Q: What are the two sequences?

A: The target, a TfoX/Sxy family protein from Chryseobacterium, is: MYNETLVNRIRETLIGEKNVVEKKMFQGLSFMVDDKLCIGVRDNEILCRIDPEKAELELEKNYCRPMMHGGKMMKGYIFISEEGYRHNSDFHYYVNLCLEYNKVVQKTKKK

The starting design, a 63-residue minibinder, is: QYYSAEEIPDAFQELMDQFRSEEEWQLLQRLHNVMQQPATTEEEREEQARRMNEILAQIFRLQ

Modelled complex:
């Protein structure tokens, strides 16, 4: 499940981006930007896909935690709890980290 | 190709990173669900790994 108000806030922030597709998955909602996973929402947390080295630094914060799957950390994926985005400037800081990485990360090579 | 238990999460991340066809996406959801199931005995872990690899093979055949 996911917080619809948070989703709407992110949706409005992404209005200026090209090729945005929303996908319901993994008990949440993901925003695909330029065919790449960019940002998502699960419950009241923001899922951010950012530069893996920056993600390691952000994980030092108490309101950030790694995305875990199959007992392994998904590199570059962090969840930001409500405390971490409560202020508008912090919210946009994380959205901008996601967008900055999305612009430079390469798409998975087709077969 | 057969993926070891250690390789499957990396393969999952690579598939999750990018938009896929609806059929591929449904298979990825199944892979996710299998990965979340408890497997407490060696036999259960081996069966889980076989099932995960079967799903991965189906996904790669679609690509």
């Amino acid at each position: 499940m996911y917080n619809e108000t948070l989703v709407n806030r992110i949706r409005e922030t992404l209005i200026g981006e090209k090729n945005v597709v929303e996908k319901k998955m993994f008990q949440g909602l993901s925003f695909m930007v330029d065919d790449k996973l960019c940002i998502g929402v699960r419950d009241n947390e923001i899922l951010c896909r950012i530069d893996p080295e920056k993600a390691e630094l952000e994980l030092e914060k108490n309101y950030c935690r790694p995305m875990m799957h199959g007992g392994k950390m998904m590199k570059g994926y962090i969840f930001i709890s409500e405390e971490g985005y409560r202020h508008n400037s912090d919210f946009h800081y994380y959205v901008n980290l996601c967008l900055e990485y999305n612009k430079v990360v390469q798409k998975t090579k087709k077969k | 190709q057969y993926y070891s238990a250690e390789e499957i999460p990396d393969a999952f991340q690579e598939l999750m990173d990018q938009f896929r066809s609806e059929e591929e996406w449904q298979l990825l959801q199944r892979l996710h669900n299998v990965m979340q199931q408890p497997a407490t005995t060696e036999e259960e872990r081996e069966e889980q790994a076989r099932r995960m690899n079967e799903i991965l093979a189906q996904i790669f055949r679609l690509q």

Q: Where is the site?

A: It spans target strands bearing K23, M25, M32 and Y77, and loops around F26, M67 to K75, and Q106 to K111. All structures and effects on binding here are computed, not measured, and reflect a prediction model's assessment of the interface.

Q: Trial 1 makes the binder replacements E22->Q and L28->I in helix 2. What happens?

A: The starting design has no reliable pose, so neither old residue has known contacts. Predicted binding is reduced. The variant also lacks a reliable pose, leaving no contacts to explain why. The start remains the template, the best design so far.

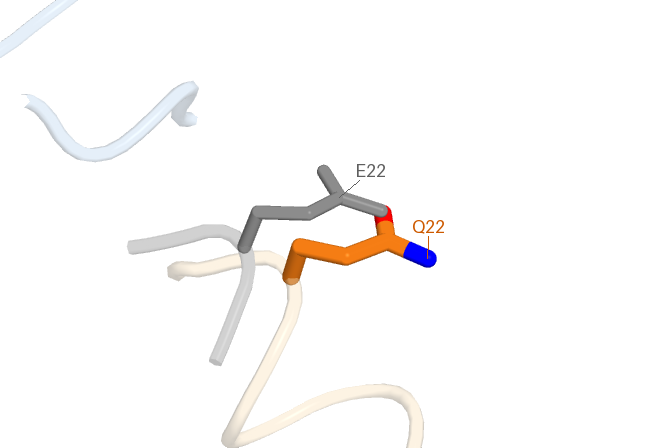
E22->Q, with the old binder overlaid on the new pose and no target residue in range; close-ups show old side chains gray, new ones orange and target residues blue. Dashes in these pictures mark polar contacts in a single prediction; the discussion ignores those that don't recur across predictions.

Q: What about H32->A and Q36->D in trial 2?

A: Both lie in helix 2, again without known contacts. The predicted gain is large, and this becomes the template. A defined pose appears: binder D36 rests against target H69 and hydrogen-bonds to it and to the G70 backbone, while binder A32 grazes H69. The carboxylate may anchor that loop while alanine makes room, though their effects cannot be separated.

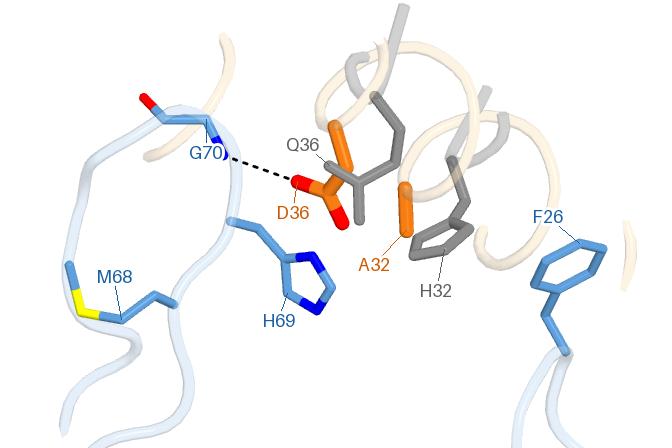
H32->A and Q36->D with target F26, M68, H69 and G70.

Q: Trial 3 combines D10->K and L15->I in helix 1 with E22->D and E24->I in helix 2. What follows?

A: Binder D10 and E22 form salt bridges with target K72 and K23 respectively; binder L15 and E24 have no lasting contact. The variant is expected to be a much weaker binder, and has no reliable pose. Facing a lysine with another lysine is a plausible cause, as is shortening the acid at binder position 22.

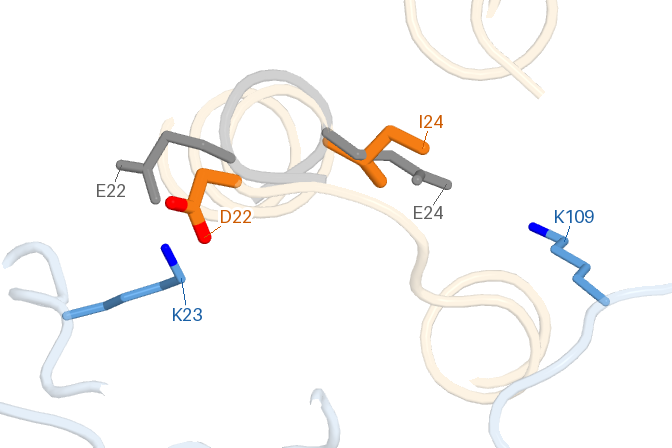
E22->D and E24->I overlaid on the template's pose, with target K23 and K109.

Q: And trial 4, with E6->V, L15->F, E24->D and D36->Y?

A: Binder E6 has a backbone hydrogen bond with target K72, binder D36 holds the target's H69 loop, and the other two make no regular contact. The predicted effect is strongly negative, with no dependable pose. Bulky tyrosine probably cannot reproduce aspartate's hydrogen bonds, but the other replacements may contribute.

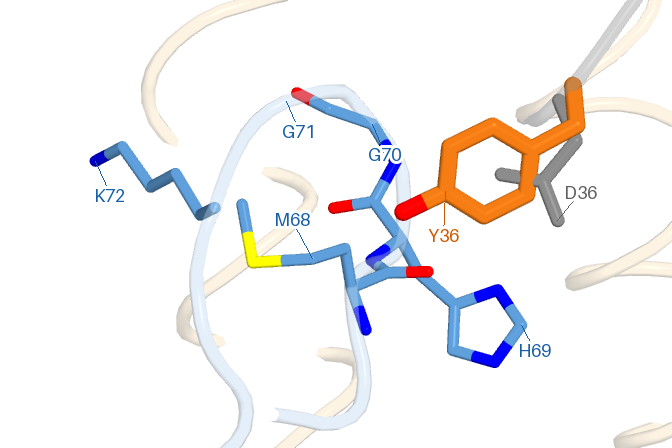
D36->Y overlaid on the template's pose, with target M68 through K72.

Q: What does R20->D do in trial 5?

A: Binder R20, in the loop after helix 1, only brushes target K109. Predicted binding is improved, and the replacement is carried forward. Binder D20 forms salt bridges with target K107 and K109, and binder F19 gains a backbone hydrogen bond with K107, although binder M16 loses packing on target M67 and M74. Reversing the charge likely turns repulsion from these lysines into attraction.

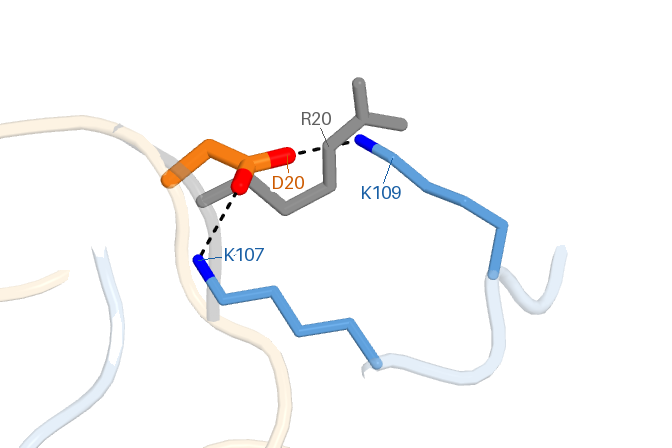
R20->D with target K107 and K109.

Q: Trial 6 brings Q18->A, F19->A and I59->V. How does it fare?

A: Binder Q18, ending helix 1, packs against target T108 and hydrogen-bonds to its backbone. Binder F19 lies against target K23 and M32 and has the backbone bond with K107, while I59 in helix 3 has no lasting contact. The predicted effect is positive, giving a new template. The alanines keep the T108 packing and the backbone bond. Binder F12 and M16 now reach target F26, though binder D20 loses its K107 bridge. Smaller side chains may let helix 1 settle differently.

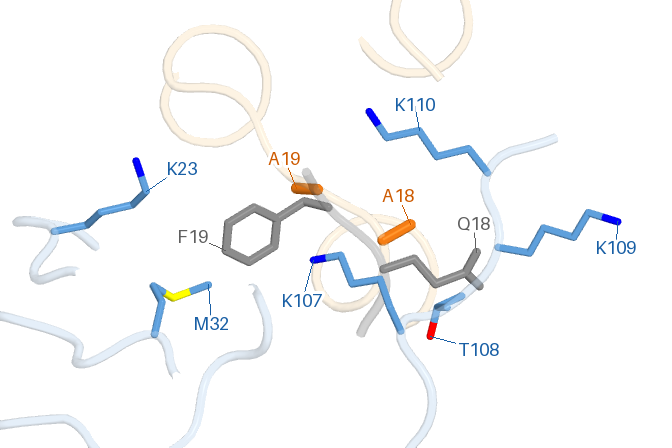
Q18->A and F19->A with target K23, M32 and K107 through K110.

Q: What comes of D20->L, D36->Q and E43->A in trial 7?

A: Binder D20 now pairs with target K110, binder D36 bonds to target H69 and G70, and E43 in helix 3 makes no regular contact. There is a large predicted loss. Binder L20 has only a backbone hydrogen bond with target K23, binder Q36 merely skims target Q27, and the backbone bonds with target K107 disappear. Removing both aspartates probably loosens separate anchors at once.

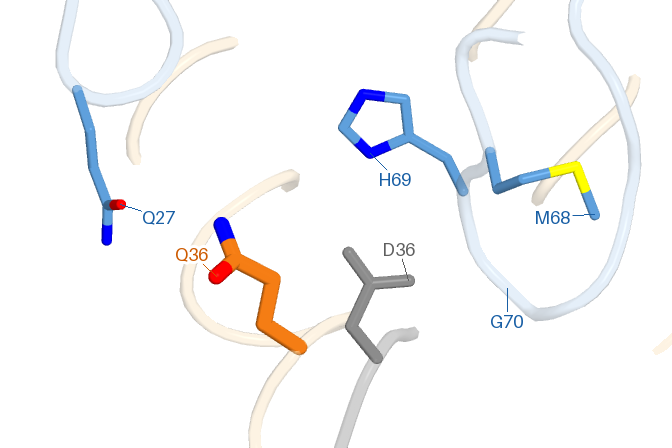
D36->Q with target Q27, M68, H69 and G70.

Q: Trial 8 tries F12->L, E22->L, Q29->S and M35->I. What is the result?

A: Binder F12 packs against target F26, H69 and M74, and binder E22 grazes target K23. Binder Q29 lies on target F26 and bonds to its backbone, while binder M35 covers target H69 and G70. The variant is expected to be a stronger binder and becomes the template. Binder L22 packs against target V21 and M32; binder S29 keeps the F26 contacts and adds target M25. Binder L12 retains H69 and M74, binder I35 retains H69, and binder D20 regains target K107. Better nonpolar packing on the strands is a likely reason, though no replacement is isolated.

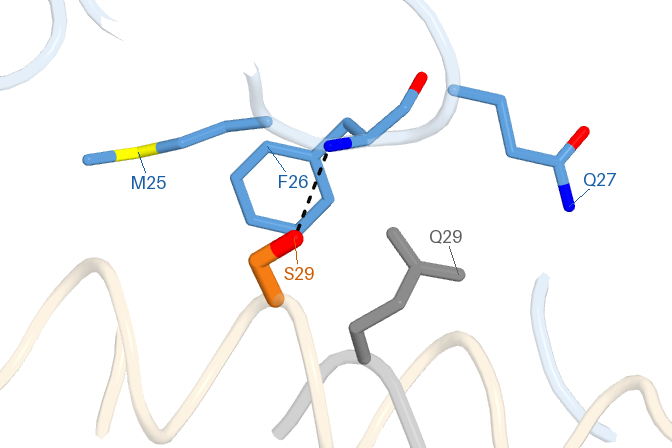
Q29->S with target M25, F26 and Q27.

Q: What about Q26->S alone, in trial 9?

A: Binder Q26, in helix 2, lightly touches target K23 and M25. Predicted binding is essentially unchanged, so the template stays. Serine still brushes M25, and this edge position seems to contribute little.

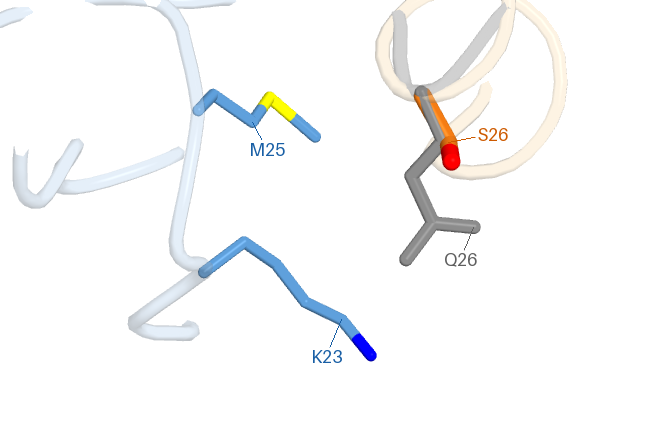
Q26->S with target K23 and M25.

Q: And Q13->K together with Q26->S, in trial 10?

A: Binder Q13, in helix 1, packs against target M74 and K75 and hydrogen-bonds to the K75 backbone; binder Q26 sits at the edge. Predicted binding is sharply reduced, and no reliable pose remains. Since Q26->S alone is neutral, the evidence points to Q13->K. Lysine probably forfeits the amide's hydrogen bond and brings positive charge near target K72 and K75.

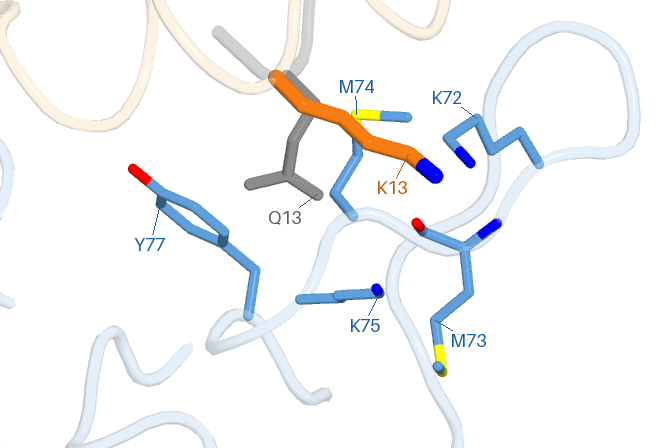
Q13->K overlaid on the template's pose, with target K72 through K75 and Y77.

Q: Trial 11 makes R45->K and R61->A. What happens?

A: Neither binder arginine, both in helix 3, has lasting target contact. The predicted effect is negligible, and the template stands. The new residues also stay off the interface, which probably explains it.

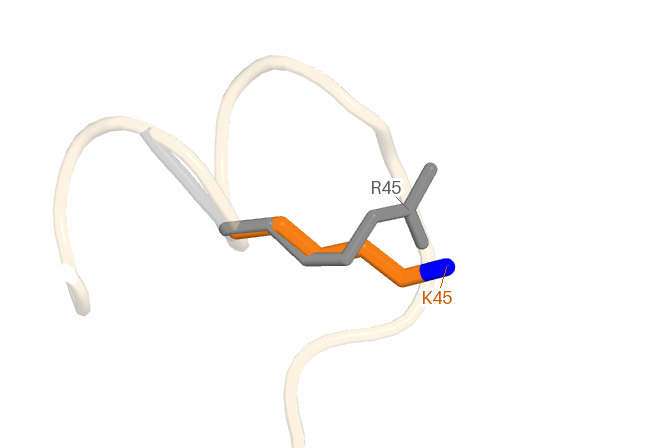
R45->K, with no target residue close enough to draw.

Q: How does trial 12 go, with Q26->S, Q58->R and R61->A?

A: Binder Q26 skims target K23 and M25, while Q58 and R61 make no regular contact. There is no clear predicted gain or loss. Binder S26 grazes target M25 and the others remain out of contact, so the added arginine apparently meets nothing that repels it.

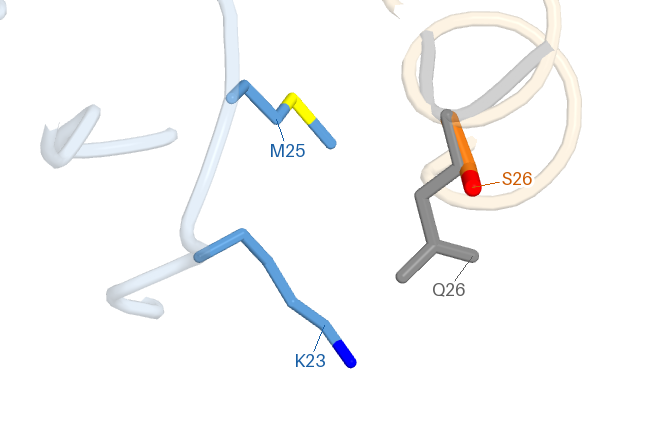
Q26->S with target K23 and M25.

Q: And E6->S with R61->A, in trial 13?

A: Binder E6 has had no steady contact since trial 8, and R61 has none either. Predicted binding is about the same, so neither replacement is kept. The new side chains likewise stay clear of the target.

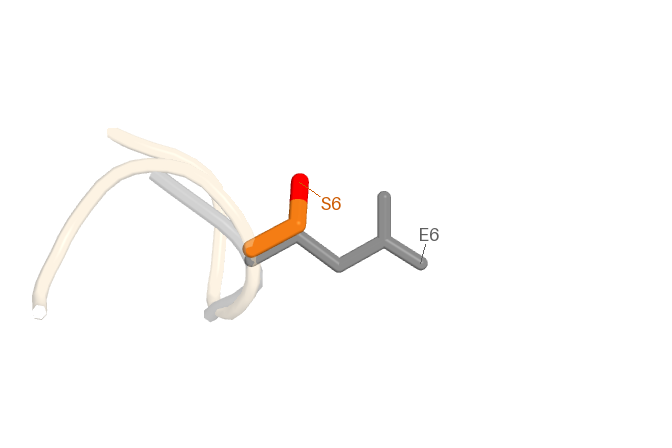
E6->S, with no target residue close enough to draw.

Q: Trial 14 pairs S29->R with L62->N. What follows?

A: Binder S29 nestles against target M25 and F26, bonding to the F26 backbone; L62 in helix 3 has no lasting contact. The predicted effect is strongly negative, and the pose becomes uncertain. Glutamine fit at binder position 29 earlier, so arginine's charge or extra reach may be the trouble. Losing L62 could also disturb the binder's fold.

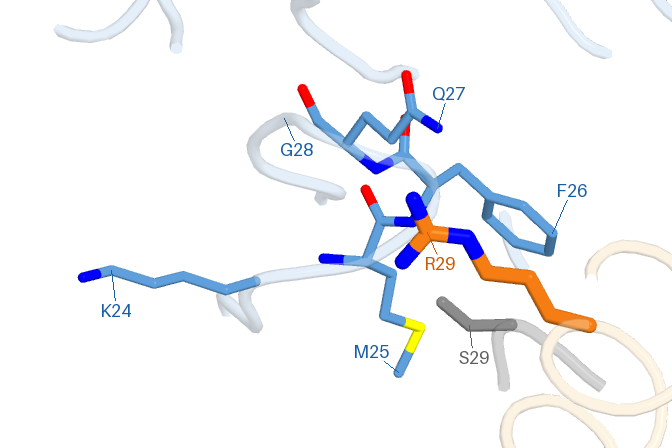
S29->R overlaid on the template's pose, with target K24 through G28.

Q: What of D17->L, L22->W, Q26->H and L28->W in trial 15?

A: Binder L22 packs against target V21 and M32. The rest touch lightly: binder D17 at target R49, Q106 and T108, binder Q26 at target K23 and M25, and binder L28 at target F26. This is expected to be a far weaker binder, with no dependable pose. The tryptophans may crowd the interface, but the blame cannot be assigned.

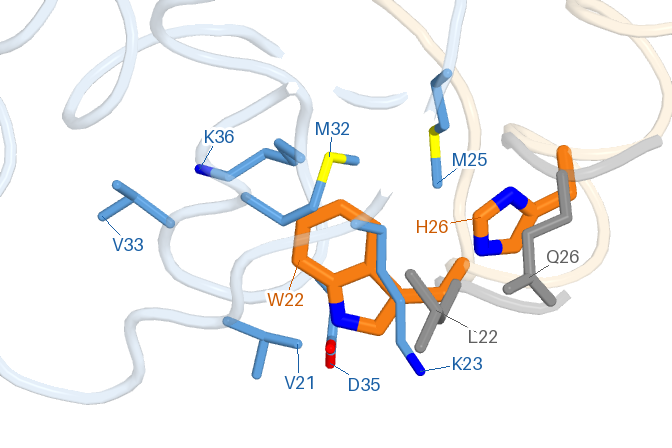
L22->W and Q26->H overlaid on the template's pose, with target V21, K23, M25 and M32.

Q: Trial 16 makes P9->Q, L28->S and N33->H. How does it fare?

A: Binder P9, in helix 1, rests on target G70 and K72; binder L28 and N33 brush target F26 and Q27 respectively. The result is a predicted loss. Those contacts persist, and binder Q9 even adds a hydrogen bond to the G70 backbone. Binder W25 loses its packing on target Y77, which may matter, but binder M16 gains packing, so the contacts give no clear explanation.

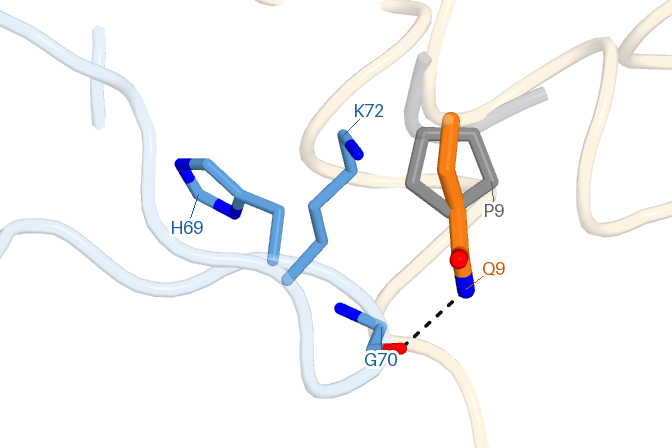
P9->Q with target H69, G70 and K72.

Q: Which design is best overall?

A: The template from trial 8, with predicted binding far better than the start's. It carries F12->L, Q18->A, F19->A, R20->D, E22->L, Q29->S, H32->A, M35->I, Q36->D and I59->V, and reads: QYYSAEEIPDALQELMDAADSLEEWQLLSRLANVIDQPATTEEEREEQARRMNEILAQVFRLQ

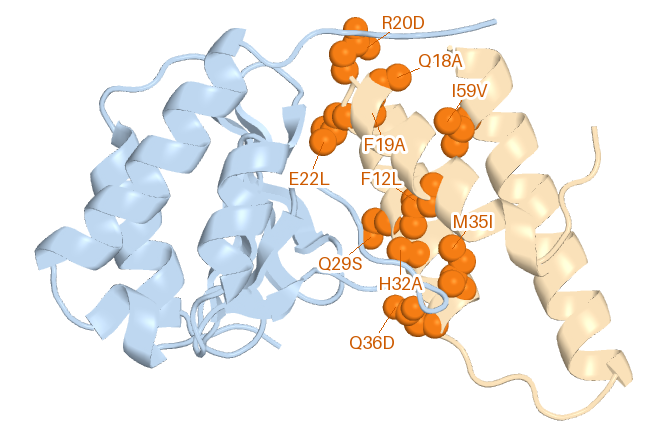
The final complex, with the target pale blue, the binder pale orange and side chains that differ from the start as orange spheres.

Q: What does this target want from a binder?

A: The predictions favor a nonpolar center flanked by polar anchors. Binder W25, never replaced, packs against target M25, F26, M32, K36, L37 and Y77. Around it, moderate hydrophobic side chains at binder positions 12, 16, 22 and 35 cover target V21, M32, H69, M74 and Y77, while small ones at 29 and 32 sit against target F26.

For anchors, they favor binder D36 bonding to target H69, binder Q13 bonding to the target K75 backbone, and acids at binder positions 10 and 20 facing target K72 and K107. Helix 3 has no steady part in the interface.

They disfavor positive charge at binder positions 13 and 20. Less certainly, since these replacements come in groups, they argue against positive charge at 10 and 29, and bulky aromatics at 22, 28 and 36.